Client: The target is a BC1872 family protein from Paenibacillus.

Target sequence: MTLTRKEILAKKPGKELNEHVMRHIFNMKKDPEGASFTWVHEVDGDIVDWQPAYFSPSTNMSAAWEVVEKMRQNKIYMDIRVWPDEYQVLPHQDENNKLIDRWIVRSPSLPEAICKAALLAVLNL

Starting minibinder: MDKKEFDDLVEMIGARIMWEAYGDKLKKSFKENRKEKRELSKETDIIFEAVKAVLRELLRPLLDENN

Co-folded model of the target and the binder:
Amino acid sequence: MTLTRKEILAKKPGKELNEHVMRHIFNMKKDPEGASFTWVHEVDGDIVDWQPAYFSPSTNMSAAWEVVEKMRQNKIYMDIRVWPDEYQVLPHQDENNKLIDRWIVRSPSLPEAICKAALLAVLNL
Amino acid sequence: MDKKEFDDLVEMIGARIMWEAYGDKLKKSFKENRKEKRELSKETDIIFEAVKAVLRELLRPLLDENN
């Protein structure tokens, strides 16, 4: 099941968008034998990190900033512009500090714009 | 608020409560042994469902039952 650009841009802030962020940006999954309110990162069969299920980067700016920091670790640097009635997130790829126009997202909600731009970048959409 | 939004809110608040109450203990159990992890996970999921049931009662006025 391949996530498309149109599907990402159409998603409302909320649980579904947060789960895409968890899966694709933080490489997390639900553990069927674990607590249902946690997400885990598994490497070679070992759990190496965890995240609570209430992590809400598409609606909470503190959580959204963790997405910005994760993208920075991945060498994708997110410019943020403030306009009178919306925010604009502009991702730059480290190799040439190149702005990738198709990953730019505008939204009245900065957490939403961060999450969507990060997903477009990670999935190269 | 519609039913999906209500359910998501209940789940989010409930998960926050559970993480505040049991997050450190769950993290410790992940490091120690898999049987302890499974047993604690099962126990806390029972509590999680009870917490969500109470939240549904308290938050019911926010729910738009006509979708």
């Amino acid at each position: 099941m391949t996530l498309t650009r149109k599907e990402i841009l159409a998603k409302k802030p909320g649980k579904e968008l947060n789960e895409h962020v968890m899966r694709h940006i933080f490489n997390m999954k639900k553990d069927p034998e674990g607590a249902s309110f946690t997400w885990v990162h598994e490497v070679d069969g070992d759990i190496v990190d965890w995240q609570p299920a209430y992590f809400s980067p598409s609606t909470n700016m503190s959580a959204a900033w963790e997405v910005v920091e994760k993208m920075r670790q991945n060498k994708i640097y997110m410019d943020i512009r403030v306009w009178p009635d919306e925010y604009q997130v502009l991702p730059h790829q480290d190799e040439n500090n190149k702005l990738i126009d198709r990953w730019i997202v505008r939204s009245p909600s900065l957490p939403e714009a961060i999450c969507k731009a990060a997903l477009l970048a990670v999935l190269n959409l | 608020m519609d039913k999906k939004e209500f359910d998501d809110l209940v789940e989010m608040i409930g998960a926050r409560i559970m993480w505040e109450a049991y997050g450190d203990k769950l993290k410790k159990s992940f490091k120690e042994n898999r049987k302890e992890k499974r047993e604690l996970s099962k126990e806390t999921d029972i509590i999680f469902e009870a917490v969500k049931a109470v939240l549904r009662e308290l938050l019911r006025p926010l729910l738009d039952e006509n979708n």

Consultant: All structures and effects on binding here are a prediction model's presumably reasonable guesses, not measurements.

Client: What does the binder mutant A15I/W19Y/R38Y do?

Consultant: It is computed to be strongly unfavorable. Originally, binder A15 touches target A53, W19 nestles among target T38, W50, P52 and Y54, and R38 forms a salt bridge with target E33. The mutant cannot be placed reliably on the target, so contacts cannot identify the responsible substitution.

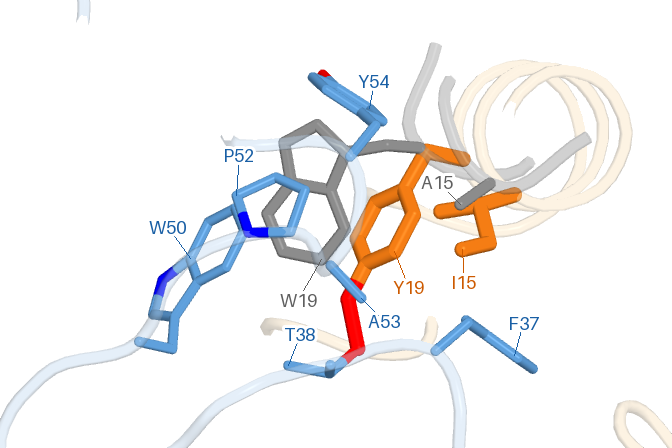
W19Y and A15I near target W50, A53 and Y54, with old side chains gray, new ones orange and target residues blue. Throughout, dashed lines are the polar contacts of just the one model drawn; some don't hold up in repeat predictions, and the text doesn't count them.

Client: What about R38K/S41A?

Consultant: This pair is computed to be neutral. Binder K38 only grazes target E33, losing the salt bridge, while A41 stays against target G34 and A35 without serine's hydrogen bond to the backbone. Those bonds appear dispensable here. The starting sequence remains the working design.

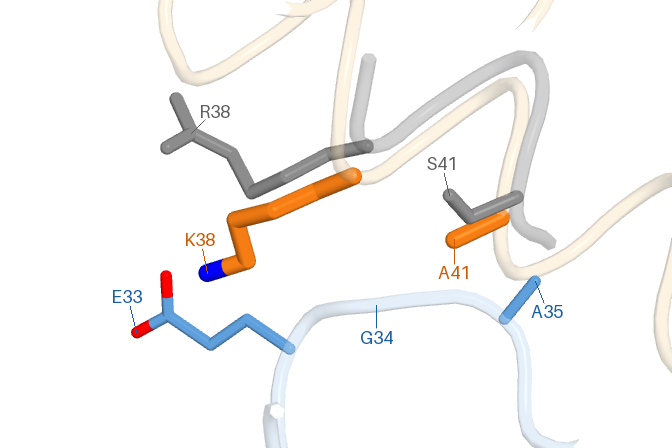
R38K and S41A beside target E33, G34 and A35.

Client: And F30H/D45F/F48I?

Consultant: The computed effect is about even, so it is not kept. Binder H30 retains contact with target I47 and W50 and adds hydrogen bonds to target D46 and the I47 backbone. Binder F45 loses aspartate's bonds to target S36, while I48 still meets target F37. Gains and losses may cancel.

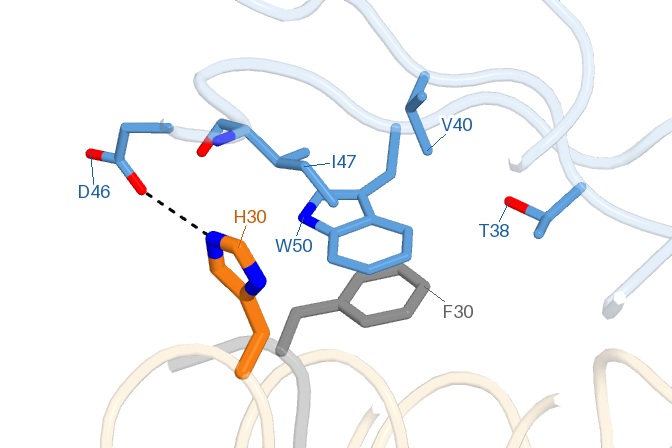
F30H with target D46, I47 and W50.

Client: How does L26K/K31R fare?

Consultant: It is computed to make little difference, and the working design stands. Binder position 26 trades nonpolar contact with target F37 for a salt bridge to target D31, but binder K37 loses its own bridge there. Binder R31 also gives up lysine's contact with target W50.

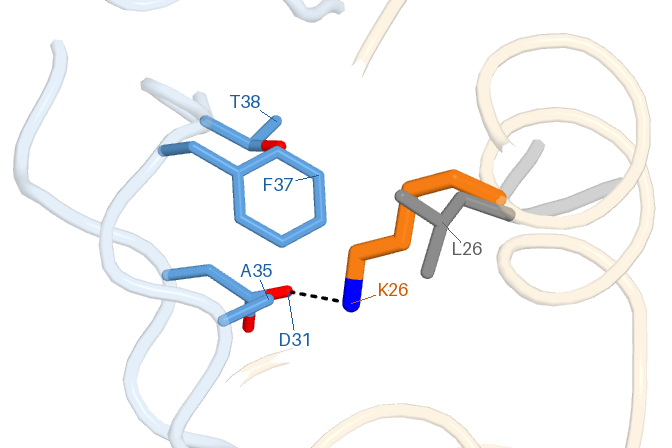
L26K near target D31, A35 and F37.

Client: What happens with E11D/A15M?

Consultant: This mutant is computed to be favorable and becomes the working design. Binder E11 hardly reaches target K15, whereas the shorter aspartate forms a salt bridge with it. Binder M15 extends beyond target A53 to the rings of F37 and Y54. Either the charge pairing or the added nonpolar contact could account for the gain.

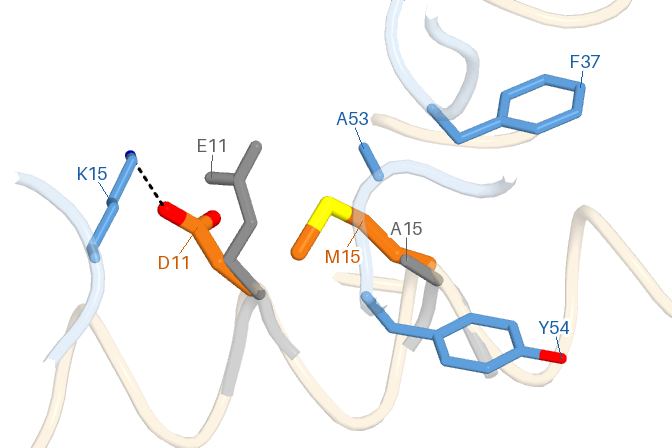
E11D and A15M with target K15, F37, A53 and Y54.

Client: How about M12Q/F30Y?

Consultant: That is computed to be markedly unfavorable. Binder Q12 keeps methionine's contact with target Y54 and adds a hydrogen bond to target S56. Binder Y30 stays against target I47 and W50, exchanging D46 for V40 without forming a hydrogen bond. Binder L26 leaves target W50, but these modest shifts do not explain so large a drop.

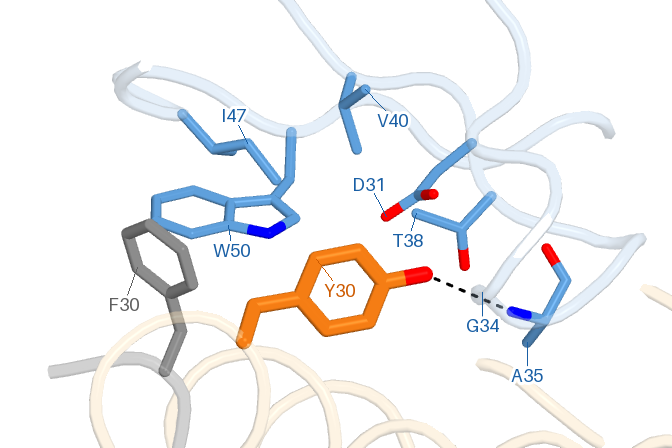
F30Y among target V40, I47 and W50.

Client: And L26Y/K37R?

Consultant: A strongly unfavorable result is computed. Binder K37 has salt bridges to target D31 and E33, whereas arginine merely rests against target E33 and I47. Binder Y26 keeps target A35 and F37 but loses W50. Either change could contribute, and conserving a charge evidently need not conserve its pairings.

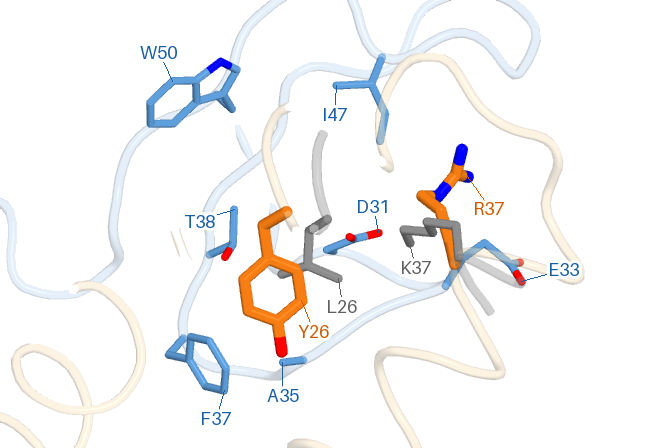
L26Y and K37R near target D31, E33, F37 and I47.

Client: What does F30Y/K37Y do?

Consultant: It is computed to be favorable, and both substitutions are carried forward. Binder Y30 now hydrogen-bonds to target D46 and the I47 backbone. Binder Y37 replaces lysine's salt bridges with hydrogen bonds to target D31 and W50, and both rings lie against target I47 and W50. Tyrosine plausibly suits this nonpolar patch with its polar rim. Since F30Y lacks those bonds in the earlier mutant, its value may depend on its neighbors.

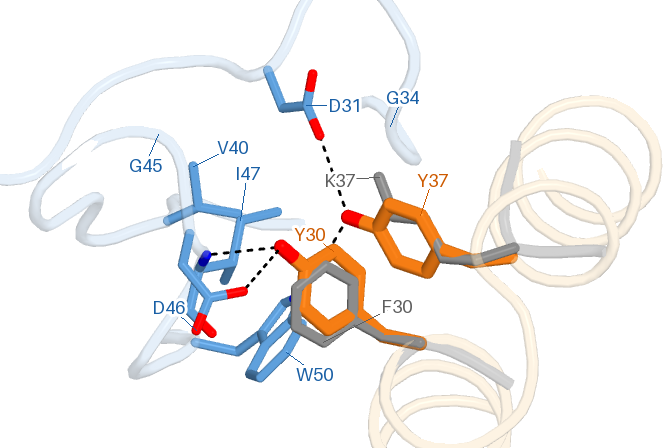
F30Y and K37Y with target D31, D46, I47 and W50.

Client: What about M12Q/M15A/E20D?

Consultant: Together they are computed to be favorable, giving a new working design. Binder M12 by now only brushes target Y54 and S56; glutamine lies against the former and hydrogen-bonds to the latter. Back at alanine, binder position 15 loses target F37 but keeps A53 and Y54. Binder D20 drops a marginal touch on target Y54, and binder D8 gains a hydrogen bond to the target K15 backbone. The polar gains may matter, though no substitution is isolated.

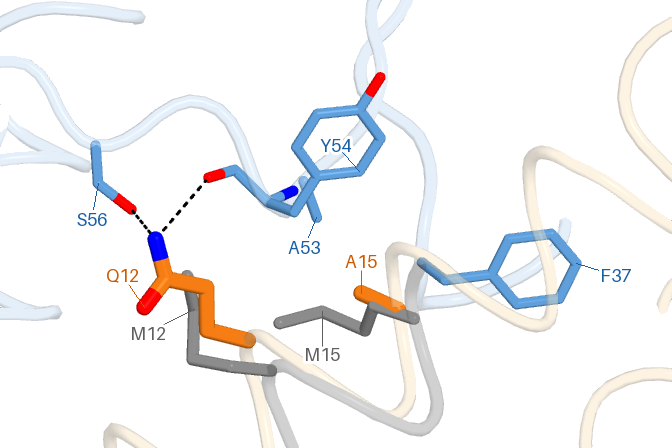
M12Q and M15A beside target F37, A53, Y54 and S56.

Client: How does D8T/D45Q compare?

Consultant: It is computed to be unfavorable. Binder T8 loses aspartate's hold on target K15. Binder Q45 preserves the hydrogen bonds to target S36 but fits against it less closely, and binder S41 loses its bond to the target A35 backbone. Either site could be responsible.

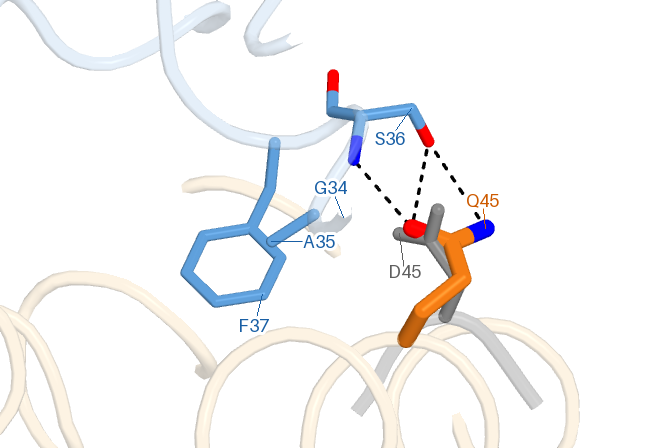
D45Q near target A35 and S36.

Client: And W19F/Y30F/R38M?

Consultant: This combination is computed to be highly unfavorable. Binder F19 covers much the same surface as tryptophan. However, binder F30 lacks the hydroxyl for bonding to target D46 and I47, and M38 touches target E33 without a salt bridge. Binder R34 also loses its bridge to target D46. Nonpolar contact alone seems a poor replacement for this network.

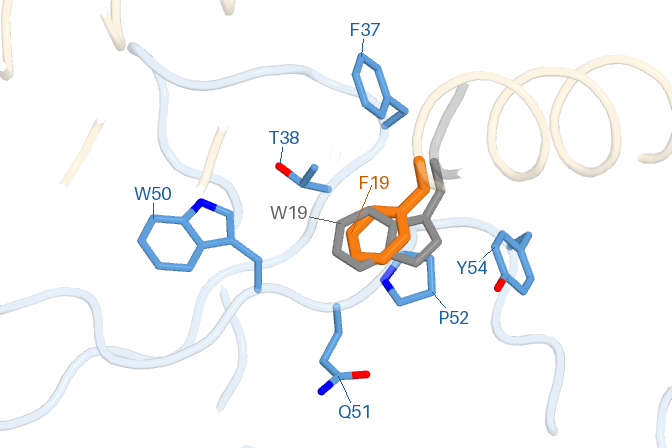
W19F among target T38, W50, P52 and Y54.

Client: What comes of K4E/K27R?

Consultant: The computed outcome is unfavorable. Binder E4 gains a salt bridge to target K12 where lysine has no lasting partner, and R27 keeps the contact with target W50. Binder D8 loses its bond to the target K15 backbone, which may outweigh the new bridge.

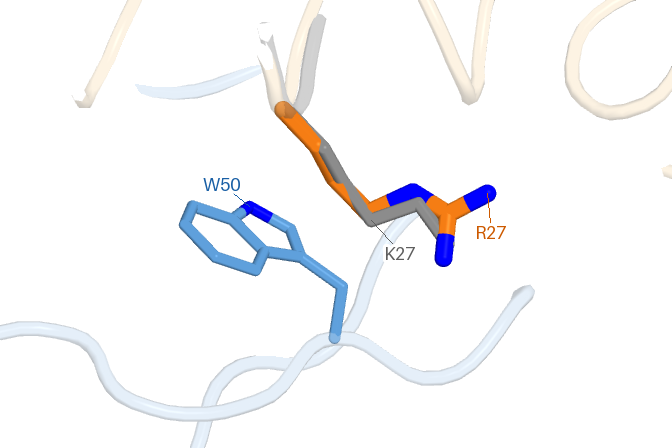
K27R beside target W50.

Client: How about T44D/F48W?

Consultant: The pair is computed to be unfavorable. Both binder positions touch target F37 before and after, so the contacts offer no clear explanation. Placing aspartate's charge against a nonpolar ring might be costly, as might tryptophan's bulk.

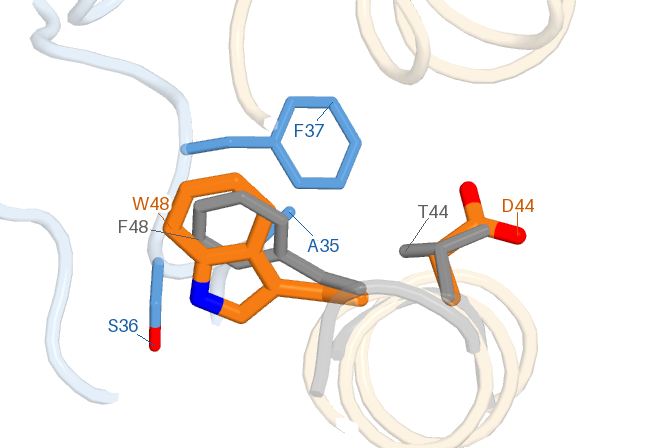
T44D and F48W near target S36 and F37.

Client: What does Y30L/R34K do?

Consultant: It is computed to be unfavorable as well. Binder L30 touches only target I47, losing W50 and tyrosine's hydrogen bonds. Binder K34 fails to keep arginine's salt bridge to target D46, and binder Y37 loses its bond to target W50. The whole patch appears to loosen.

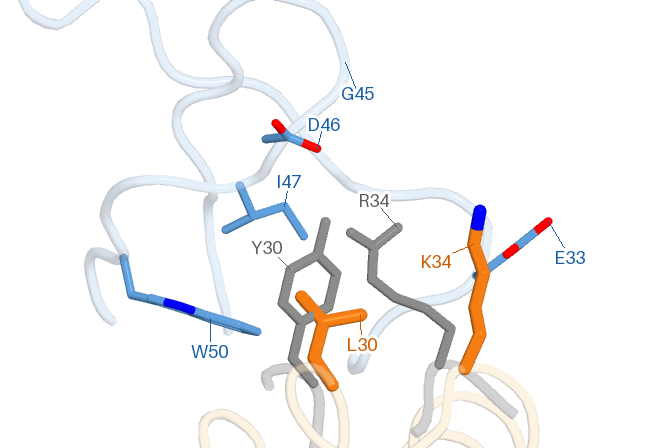
Y30L and R34K with target D46, I47 and W50.

Client: And W19Y/F48E?

Consultant: This one is computed to be neutral and is not adopted. Binder Y19 keeps target T38, P52 and Y54, trading W50 for F37 and Q51. Binder E48 still meets target F37 and adds a hydrogen bond to target S36, perhaps offsetting binder Y37's lost bond to target W50. So W19Y, also part of the first mutant, is tolerated in this setting.

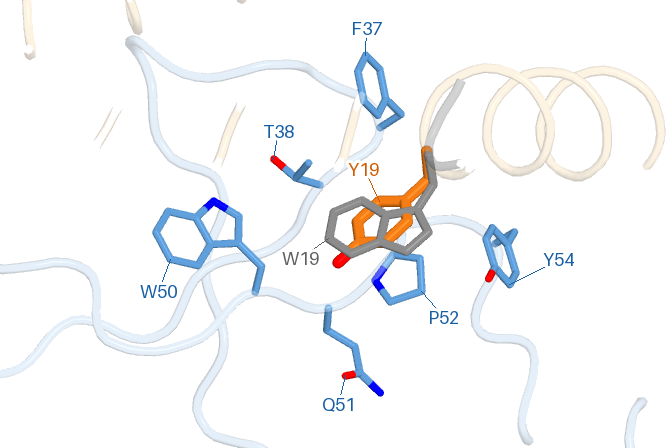
W19Y among target F37, T38, W50, P52 and Y54.

Client: What happens with Q12E/D45E?

Consultant: These substitutions are computed to be unfavorable. Binder E12 stays against target Y54 but loses glutamine's hydrogen bond to target S56. Binder E45 still bonds to target S36, yet binder S41 and Y37 lose their bonds to target A35 and W50, respectively. As with D45Q, the longer side chain may disturb the fit along this target loop.

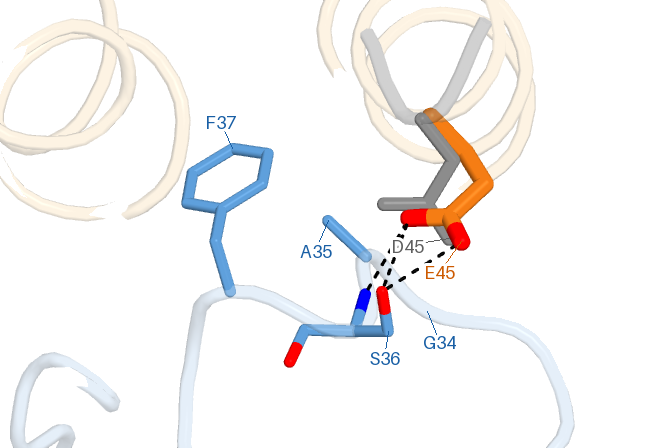
D45E near target G34, A35 and S36.

Client: How does D8N/Y30M/F48V fare?

Consultant: Its computed effect is unfavorable. Binder N8 only skims target K15, and binder D11 loses its salt bridge there. Binder M30 still touches target I47 and W50 without tyrosine's hydrogen bonds, while binder R34 switches from target D46 to D31. Binder V48 still meets target F37, so the polar losses seem the likelier cause.

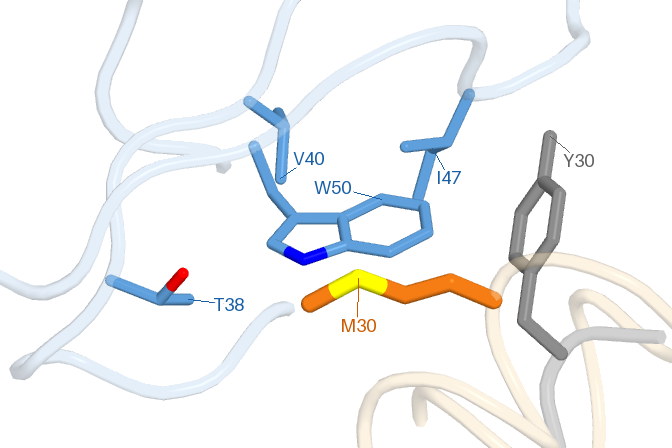
Y30M near target I47 and W50, with the old binder laid onto the new pose.

Client: And D8P/Y37K?

Consultant: That mutant is computed to be very unfavorable. Binder P8 loses target K15, as does the salt bridge from binder D11, and proline may distort the first helix. Binder K37 regains bridges to target D31 and E33 but gives up I47 and W50. Binder Y30 also loses its bonds to target D46 and I47, consistent with the two tyrosines supporting each other.

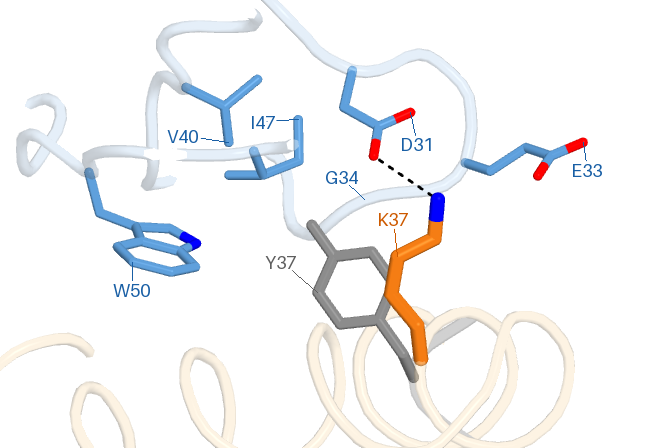
Y37K with target D31, E33, I47 and W50.

Client: Which design is best overall?

Consultant: The working design carrying E11D/M12Q/E20D/F30Y/K37Y, with position 15 back at alanine. It is computed to be far more favorable than the start, and its interface is predicted with confidence.

Final sequence: MDKKEFDDLVDQIGARIMWDAYGDKLKKSYKENRKEYRELSKETDIIFEAVKAVLRELLRPLLDENN

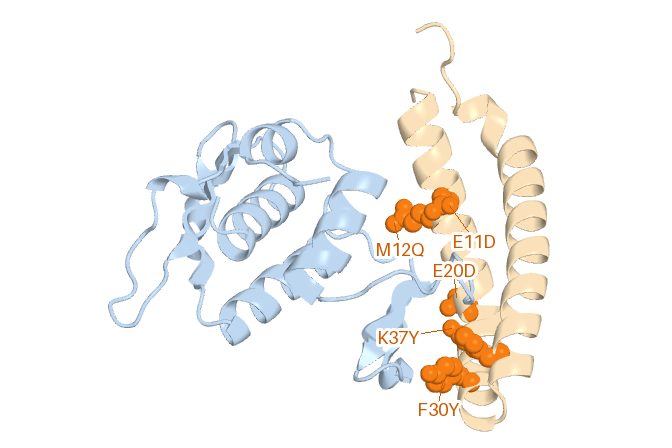
The final complex, with the target pale blue, the binder pale orange and side chains that differ from the start as orange spheres.

Client: What does this target want from a binder?

Consultant: The predictions favor tyrosines together at binder positions 30 and 37, with their rings against target I47 and W50 and their hydroxyls reaching target D46 and D31. Binder R34 adds a salt bridge to target D46. They also favor aspartates at binder positions 8 and 11 facing target K15 and, in this background, glutamine at 12 beside target Y54 and S56.

An aromatic residue at binder position 19 covers target T38, P52 and Y54, alanine suffices at 15, and a short aspartate at 45 suits target S36. Binder M18, L26, T44 and F48 surround target F37, with position 48 appearing fairly tolerant.

The predictions weigh against removing either tyrosine, replacing binder D8, or lengthening binder D45 to glutamine or glutamate. Because every mutant combines substitutions, these preferences are inferences, and they depend on context: M12Q and F30Y are computed to be strongly unfavorable as a pair in an earlier background, yet both belong to the best design.